Designing a minibinder against a Bacteroidota HD/PDEase domain-containing protein

Target, the HD/PDEase domain-containing protein: MNKIFKALEFAANRHKYQTRKGVGKIPYINHPIRVAKTLIDFDEDDSDLIVAALLHDVVEDTAQGEQQIKGLSDLILQMFGENVLLAVLEVTDNKSLSVEERKKMQVQLTPRLSDRAKKIKIADKICNIQDIIDDPPEGWSEDRKIAYLDWAKQVVSGARGLNHEMDAYFDEVYSTSMRKLE

Starting minibinder: MARRLDREFERVVSSEVKKANRLVKEYKRANGGRDLSVKELFDLMAKIIRKINLYQSVAIEEQEEEEEEEEE

Co-folded model of the target and the binder:
């Protein structure tokens, strides 16, 4: 079985009951698919990268505690290999930290991530900004949306330099979205 | 009843992925054994994503109904 299709099947089952935070309650699987598609659109089409993009929230969102994280990590290693596992873990937040601390850690750690993890970070932030405009989380003020965009720009600043066209696309999405928020 | 549709989600996803792999094999055979590119594989995924979304929405609704019934 092709490992990209295996990754889709795995992520779809792990995110089965999960939705995006917007009012539309869109099935979560659409997000990693869009992240992977964004990478492909900019010629970032290495198989391990695309598999890692499809799986990038599986550990963060579907495993709680050290034992579940280890078990899920061992399974990803067995099914998809070390390159995929390392990239997924690099983009997995430590949910024992507060939201504020996790946001600071993303800004601080992104410059030191692998190229694969940096590319996933940029593509993920592009998709999240688009979702904030198109299907915002319930109850978010305009100030909160603006704060997210500014934070996302800070995170992405540490990942730039790998794909000039994808960097430029992030800048376009950021600028267009900021103008809509006023 | 709701749990049967939930188990059906996993079966539908598995079935659609198997169909996609058969299409990959047919494509390779028709094109002299050439592997599909990542872009071509993703285009095949688009054919099954709609069905996955449909059945995932059903599974989400069934979970919400079960939680409401348990709270009564």
């Amino acid at each position: 079985m092709n490992k990209i299709f295996k990754a889709l099947e795995f992520a779809a089952n792990r995110h089965k009951y999960q939705t995006r935070k917007g009012v539309g309650k869109i099935p979560y699987i659409n997000h990693p698919i869009r992240v992977a598609k964004t990478l492909i659109d900019f010629d970032e089409d290495d198989s391990d990268l695309i598999v890692a993009a499809l799986l990038h929230d599986v550990v963060e969102d579907t495993a709680q505690g050290e034992q579940q994280i280890k078990g899920l990590s061992d399974l990803i290693l067995q099914m998809f290999g070390e390159n995929v596992l390392l990239a997924v873990l690099e983009v997995t937040d430590n949910k024992s930290l507060s939201v504020e601390e996790r946001k600071k850690m993303q800004v601080q750690l992104t410059p030191r991530l692998s190229d694969r993890a940096k590319k996933i970070k940029i593509a993920d932030k592009i998709c999240n900004i688009q979702d904030i405009i198109d299907d915002p989380p319930e109850g978010w003020s305009e100030d909160r949306k603006i704060a997210y965009l500014d934070w996302a720009k800070q995170v992405v600043s540490g990942a730039r330099g790998l794909n000039h066209e994808m960097d430029a696309y992030f800048d376009e999405v950021y600028s267009t979205s900021m103008r809509k928020l006023e | 009843m709701a749990r049967r549709l939930d188990r059906e989600f996993e079966r539908v996803v598995s079935s659609e992925v198997k169909k996609a792999n058969r299409l990959v094999k047919e494509y390779k055979r028709a094109n002299g054994g050439r592997d599909l590119s990542v872009k071509e594989l993703f285009d095949l995924m688009a054919k099954i994503i709609r069905k996955i979304n449909l059945y995932q929405s059903v599974a989400i609704e069934e979970q919400e109904e079960e939680e409401e019934e348990e709270e009564e």

All structures and binding effects described here were predicted by computation, and none was measured.

Candidate 1. The swap N53Q lengthened an amide side chain in the binder's second helix, where N53 hydrogen-bonded to target N30. It was computed to be neutral, and the starting sequence remained the working design. Q53 kept the bond and also rested against N30, so either amide seemed able to reach this partner.

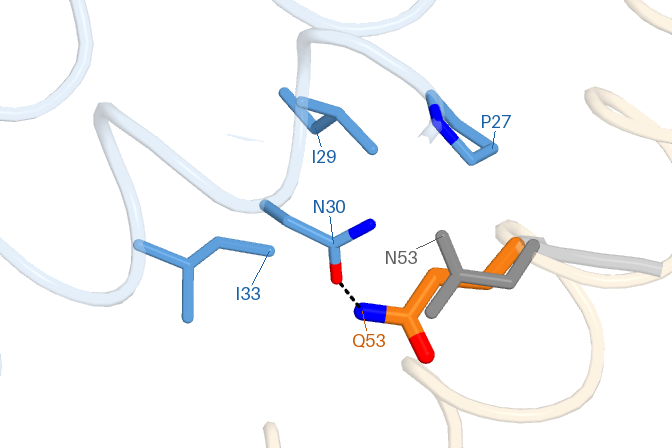
N53Q beside target P27, I29, N30 and I33, with the old side chain gray, the new one orange and target residues blue. Throughout, dashed lines are the polar contacts of just the one model drawn; the text follows the consensus of the predictions, so the two can differ.

Candidate 2. S57T altered a residue in the binder's loop that only grazed target P27. The computed effect was negligible, and the swap was set aside. T57 stayed just as peripheral, and a new contact between binder V17 and target E9 brought no evident benefit.

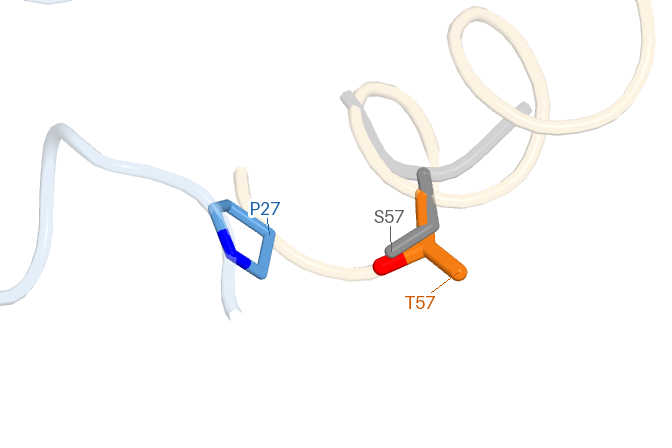
S57T near target P27.

Candidate 3. Q56R replaced a loop glutamine that lay against target K16 and P27 and hydrogen-bonded to the backbone of A12, H15 and K16. This was computed to be unfavorable. R56 kept the packing but lost those bonds, suggesting that the longer, charged side chain fitted this stretch of backbone less well than a neutral amide.

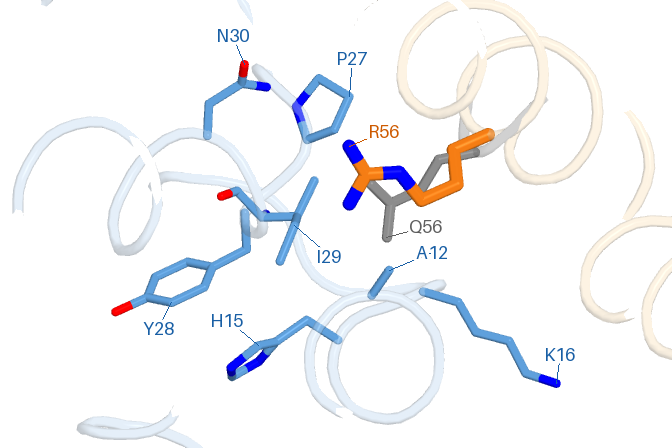
Q56R with target A12, H15, K16 and P27.

Candidate 4. I60Y put an aromatic ring where the loop's isoleucine touched target Y17 and T19. The swap was computed to be unfavorable and was dropped. Y60 contacted Y17 alone, perhaps because a flat ring could not settle against both residues as the compact, branched side chain had.

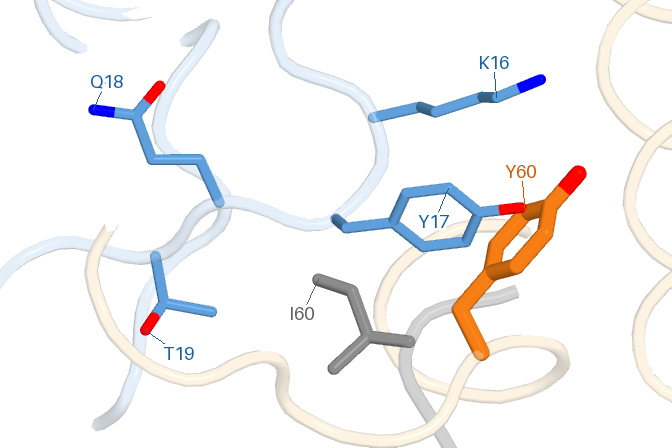
I60Y alongside target Y17 and T19.

Candidate 5. F42R+I60F changed the second helix and the loop together. Binder F42 had nestled among target I33, A36, K37, I40 and I50, while I60 touched Y17 and T19. The pair was computed to be strongly unfavorable, and no reliable bound arrangement emerged. Placing a charge in a largely nonpolar pocket was a plausible cause, though this candidate could not separate the two swaps.

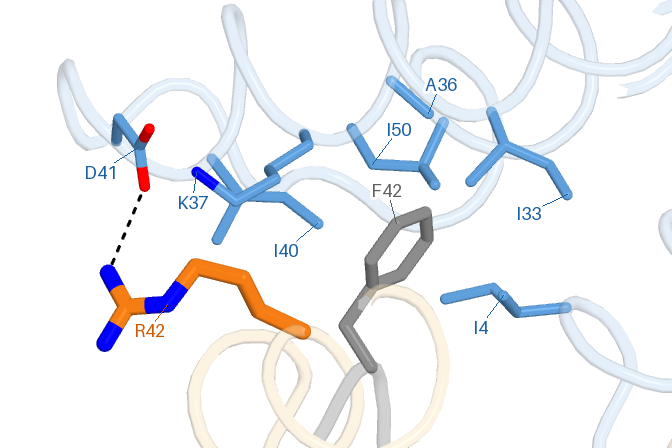
F42R among target I33, A36, K37, I40 and I50.

Candidate 6. V13A shortened a side chain in the binder's first helix that leaned on target E9. Computation found it strongly unfavorable, with no trustworthy placement of the binder. The E9 contact hardly explained so large an effect. Valine may also have supported the binder's own helix packing.

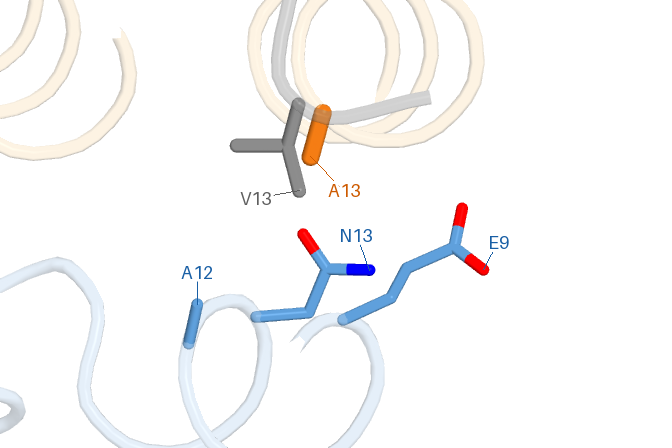
V13A facing target E9, A12 and N13.

Candidate 7. L41K introduced a charge in the second helix, where leucine lay against target N2 and F5. It was computed to be favorable, and this sequence became the working design. K41 kept both partners, plausibly packing with its hydrocarbon stem while its amine stayed in water. Elsewhere, binder F9 gained target N13 and binder I52 gained target A12, while Q56 lost its bond to target H15 and Q63 drew away from target Y17. A slight reseating of the binder may therefore have accounted for the gain.

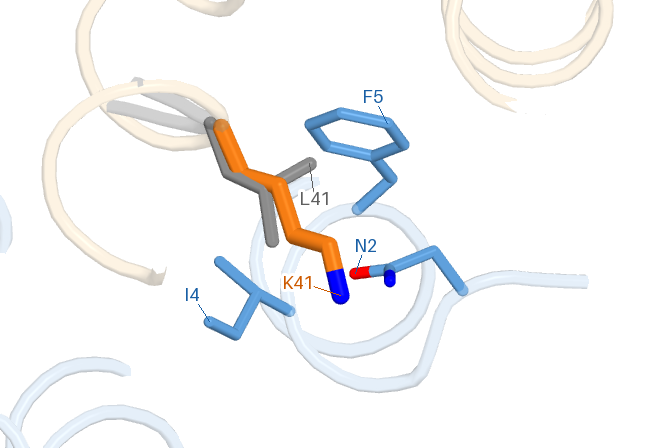
L41K next to target N2, I4 and F5.

Candidate 8. Q63I made a loop position nonpolar, replacing a glutamine that now only brushed target Y17. The swap was computed to make little difference and was not kept. I63 did pack against Y17, but extra contact so far along the loop apparently counted for little.

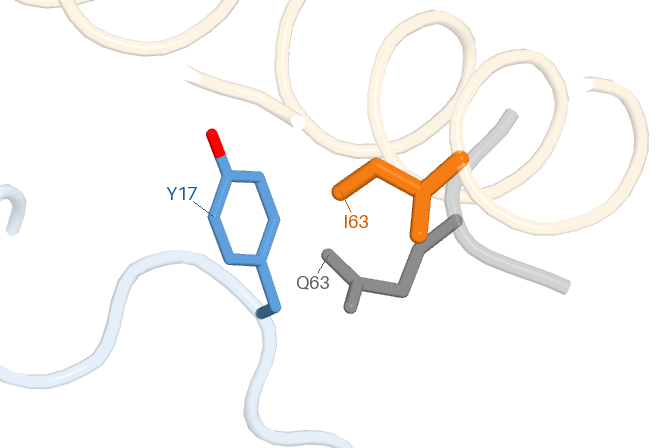
Q63I beside target Y17.

Candidate 9. F42S+I52V shrank two side chains of the second helix. F42 had packed against target I33, A36, K37 and I40, and I52 against target L8 and A12. Together the swaps were computed to be strongly unfavorable. S42 merely skimmed target K37, I40 and D41, and V52 only skimmed I29. Lost nonpolar packing was the likely cause, although each swap's share was unknown.

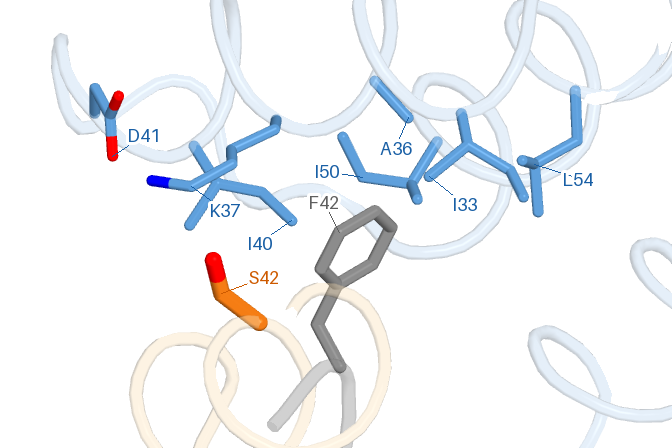
F42S at target I33, A36, K37, I40 and D41.

Candidate 10. K41L+A59L restored leucine where K41 touched target N2 and F5, and enlarged a loop alanine that touched target Y17. The combination was computed to be roughly neutral, so the working design retained K41 and A59. L41 had the same partners as lysine, while L59 reached target K16 as well as Y17. Since lysine had earlier outperformed leucine, A59L may have offset the reversal, but it was never tried alone.

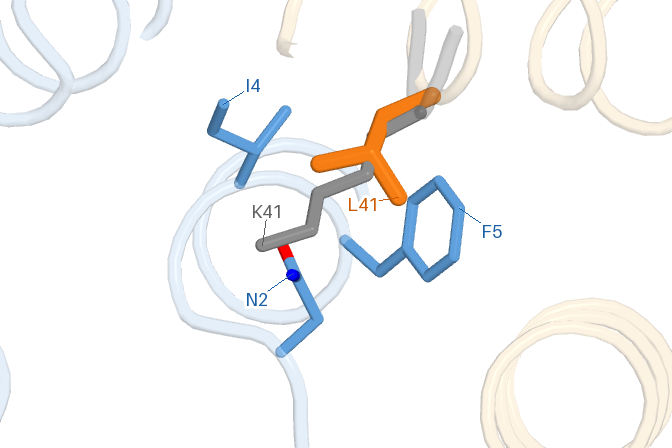
K41L against target N2, I4 and F5.

Candidate 11. F42R was made by itself, replacing the ring that sat among target I33, A36, K37 and I40. The computed result was strongly unfavorable, again without a dependable bound structure. This swap was thus sufficient to disrupt the modelled complex. Arginine would probably have had to bury its charge among nonpolar side chains, close to the like charge of target K37.

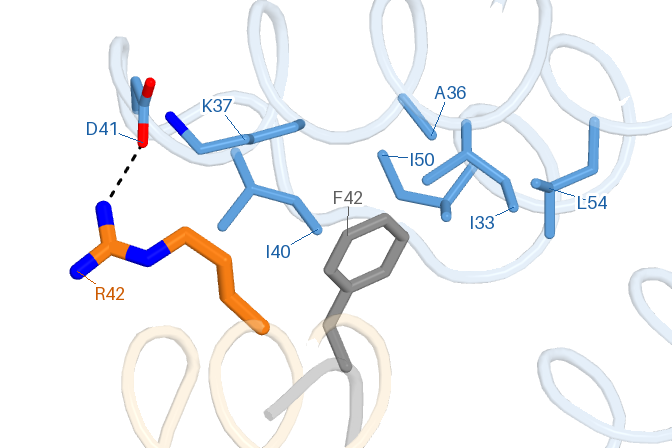
F42R surrounded by target I33, A36, K37 and I40.

Candidate 12. F42W offered a larger ring to the same pocket of target I33, A36, K37 and I40. This swap was computed to be favorable and joined K41 in the working design. W42 kept those contacts and extended to target I50 and L54, while binder I60 picked up target P27. The indole probably filled the pocket more completely. A need for nonpolar bulk also fitted the results with arginine and serine.

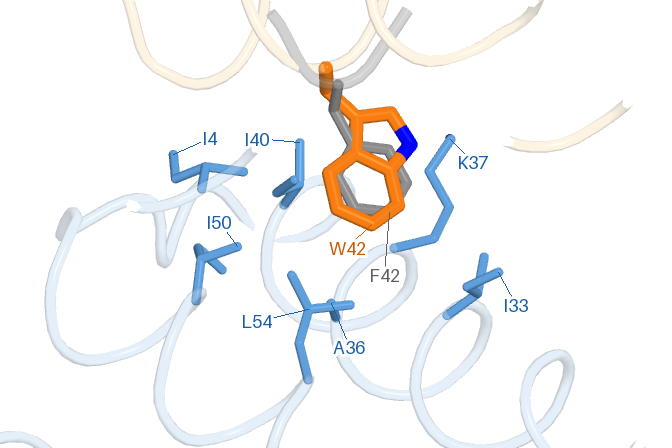
F42W with target I33, A36, K37, I40, I50 and L54.

Candidate 13. Q56R+S57D placed opposite charges side by side in the loop. Q56 had bonded to the backbone of target A12 and packed on K16 and P27, while S57 grazed P27. The pair was computed to be unfavorable and was discarded. R56 now bonded to the backbone of target K16 and Y17, and D57 remained marginal, but binder F9, I52 and A59 lost contact with target N13, A12 and Y17, respectively. Arginine had now fared worse with and without backbone bonds, which suggested a poor overall fit, though D57 may have contributed.

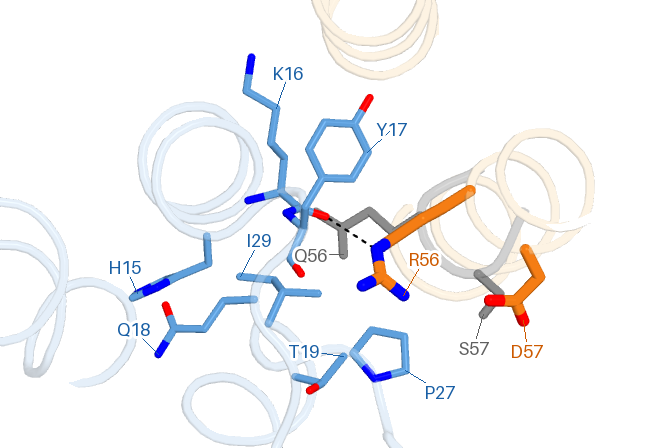
Q56R+S57D near target K16, Y17 and P27.

Candidate 14. E10R+N21E altered charges along the first helix. E10 had formed a salt bridge with target K16, and N21 had touched target M1 and bonded to the backbone of N2. The net effect was computed to be about neutral, and neither swap was carried forward. R10 put a positive charge near K16, while E21 kept the old interactions and added packing on target N2 and F5. A loss and a gain may have cancelled, or both may have been minor.

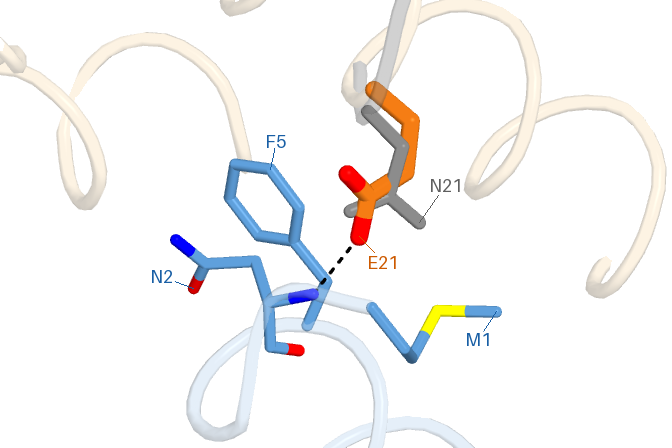
N21E beside target M1, N2 and F5.

Candidate 15. L23R+S57P changed a first-helix leucine with no persistent target contact and the loop serine that grazed target P27. Computed to be favorable, the pair entered the working design. R23 likewise made no lasting contact, whereas P57 packed against target K16 and Y17. Binder Q56 lost its bond to target A12, and I60 left target T19 and P27. Proline may have stiffened the loop while supplying a nonpolar surface, and arginine may have suited an exposed position, but neither swap was tested alone.

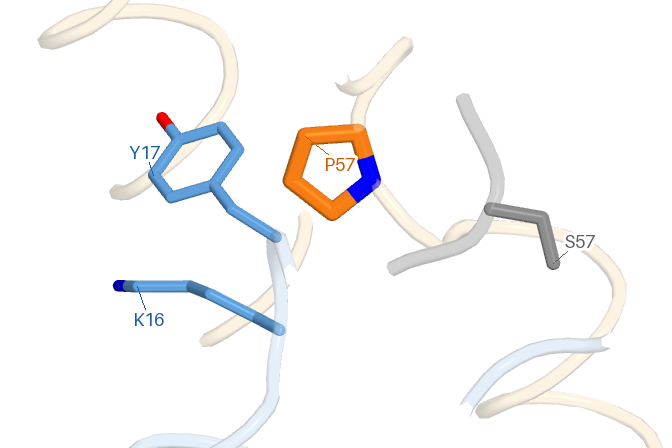
S57P at target K16 and Y17, with the old binder laid onto the new pose.

The best design overall carried L23R+L41K+F42W+S57P and was computed to be far more favorable than the start.

Final minibinder: MARRLDREFERVVSSEVKKANRRVKEYKRANGGRDLSVKEKWDLMAKIIRKINLYQPVAIEEQEEEEEEEEE

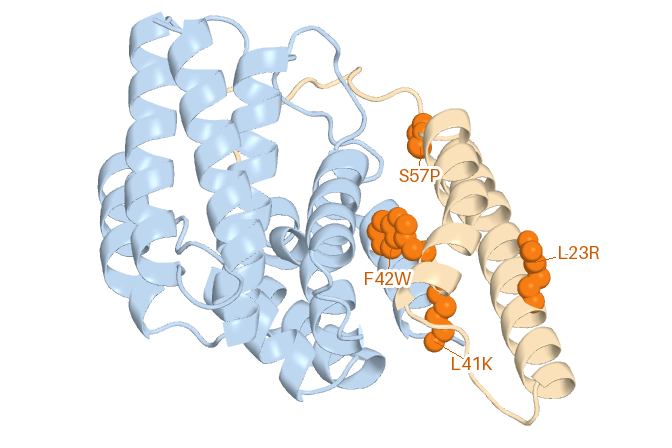
The whole final complex, with the target pale blue, the binder pale orange and side chains that differ from the start as orange spheres.

For this target, the predictions favored a large aromatic residue at binder position 42, with tryptophan the best tried, in the pocket formed by target I33, A36, K37, I40 and L54. Around it, binder V17, A20, V24, L44, M45, I48 and I52 gave nonpolar cover to the patch spanning target F5, L8 and A12, although most of these positions were never varied. Lysine was preferred at position 41, beside target N2 and F5, and valine over alanine at position 13.

Near target K16 and Y17, the predictions favored glutamine at binder position 56 for backbone hydrogen bonding, and proline at 57 when paired with R23. Binder D6 and E10 supplied salt bridges to target K16, though the need for them was not established, and either amide at position 53 served target N30. The changes to avoid were arginine at binder position 42 or 56, alanine at 13, tyrosine at 60, and shrinking positions 42 and 52 together.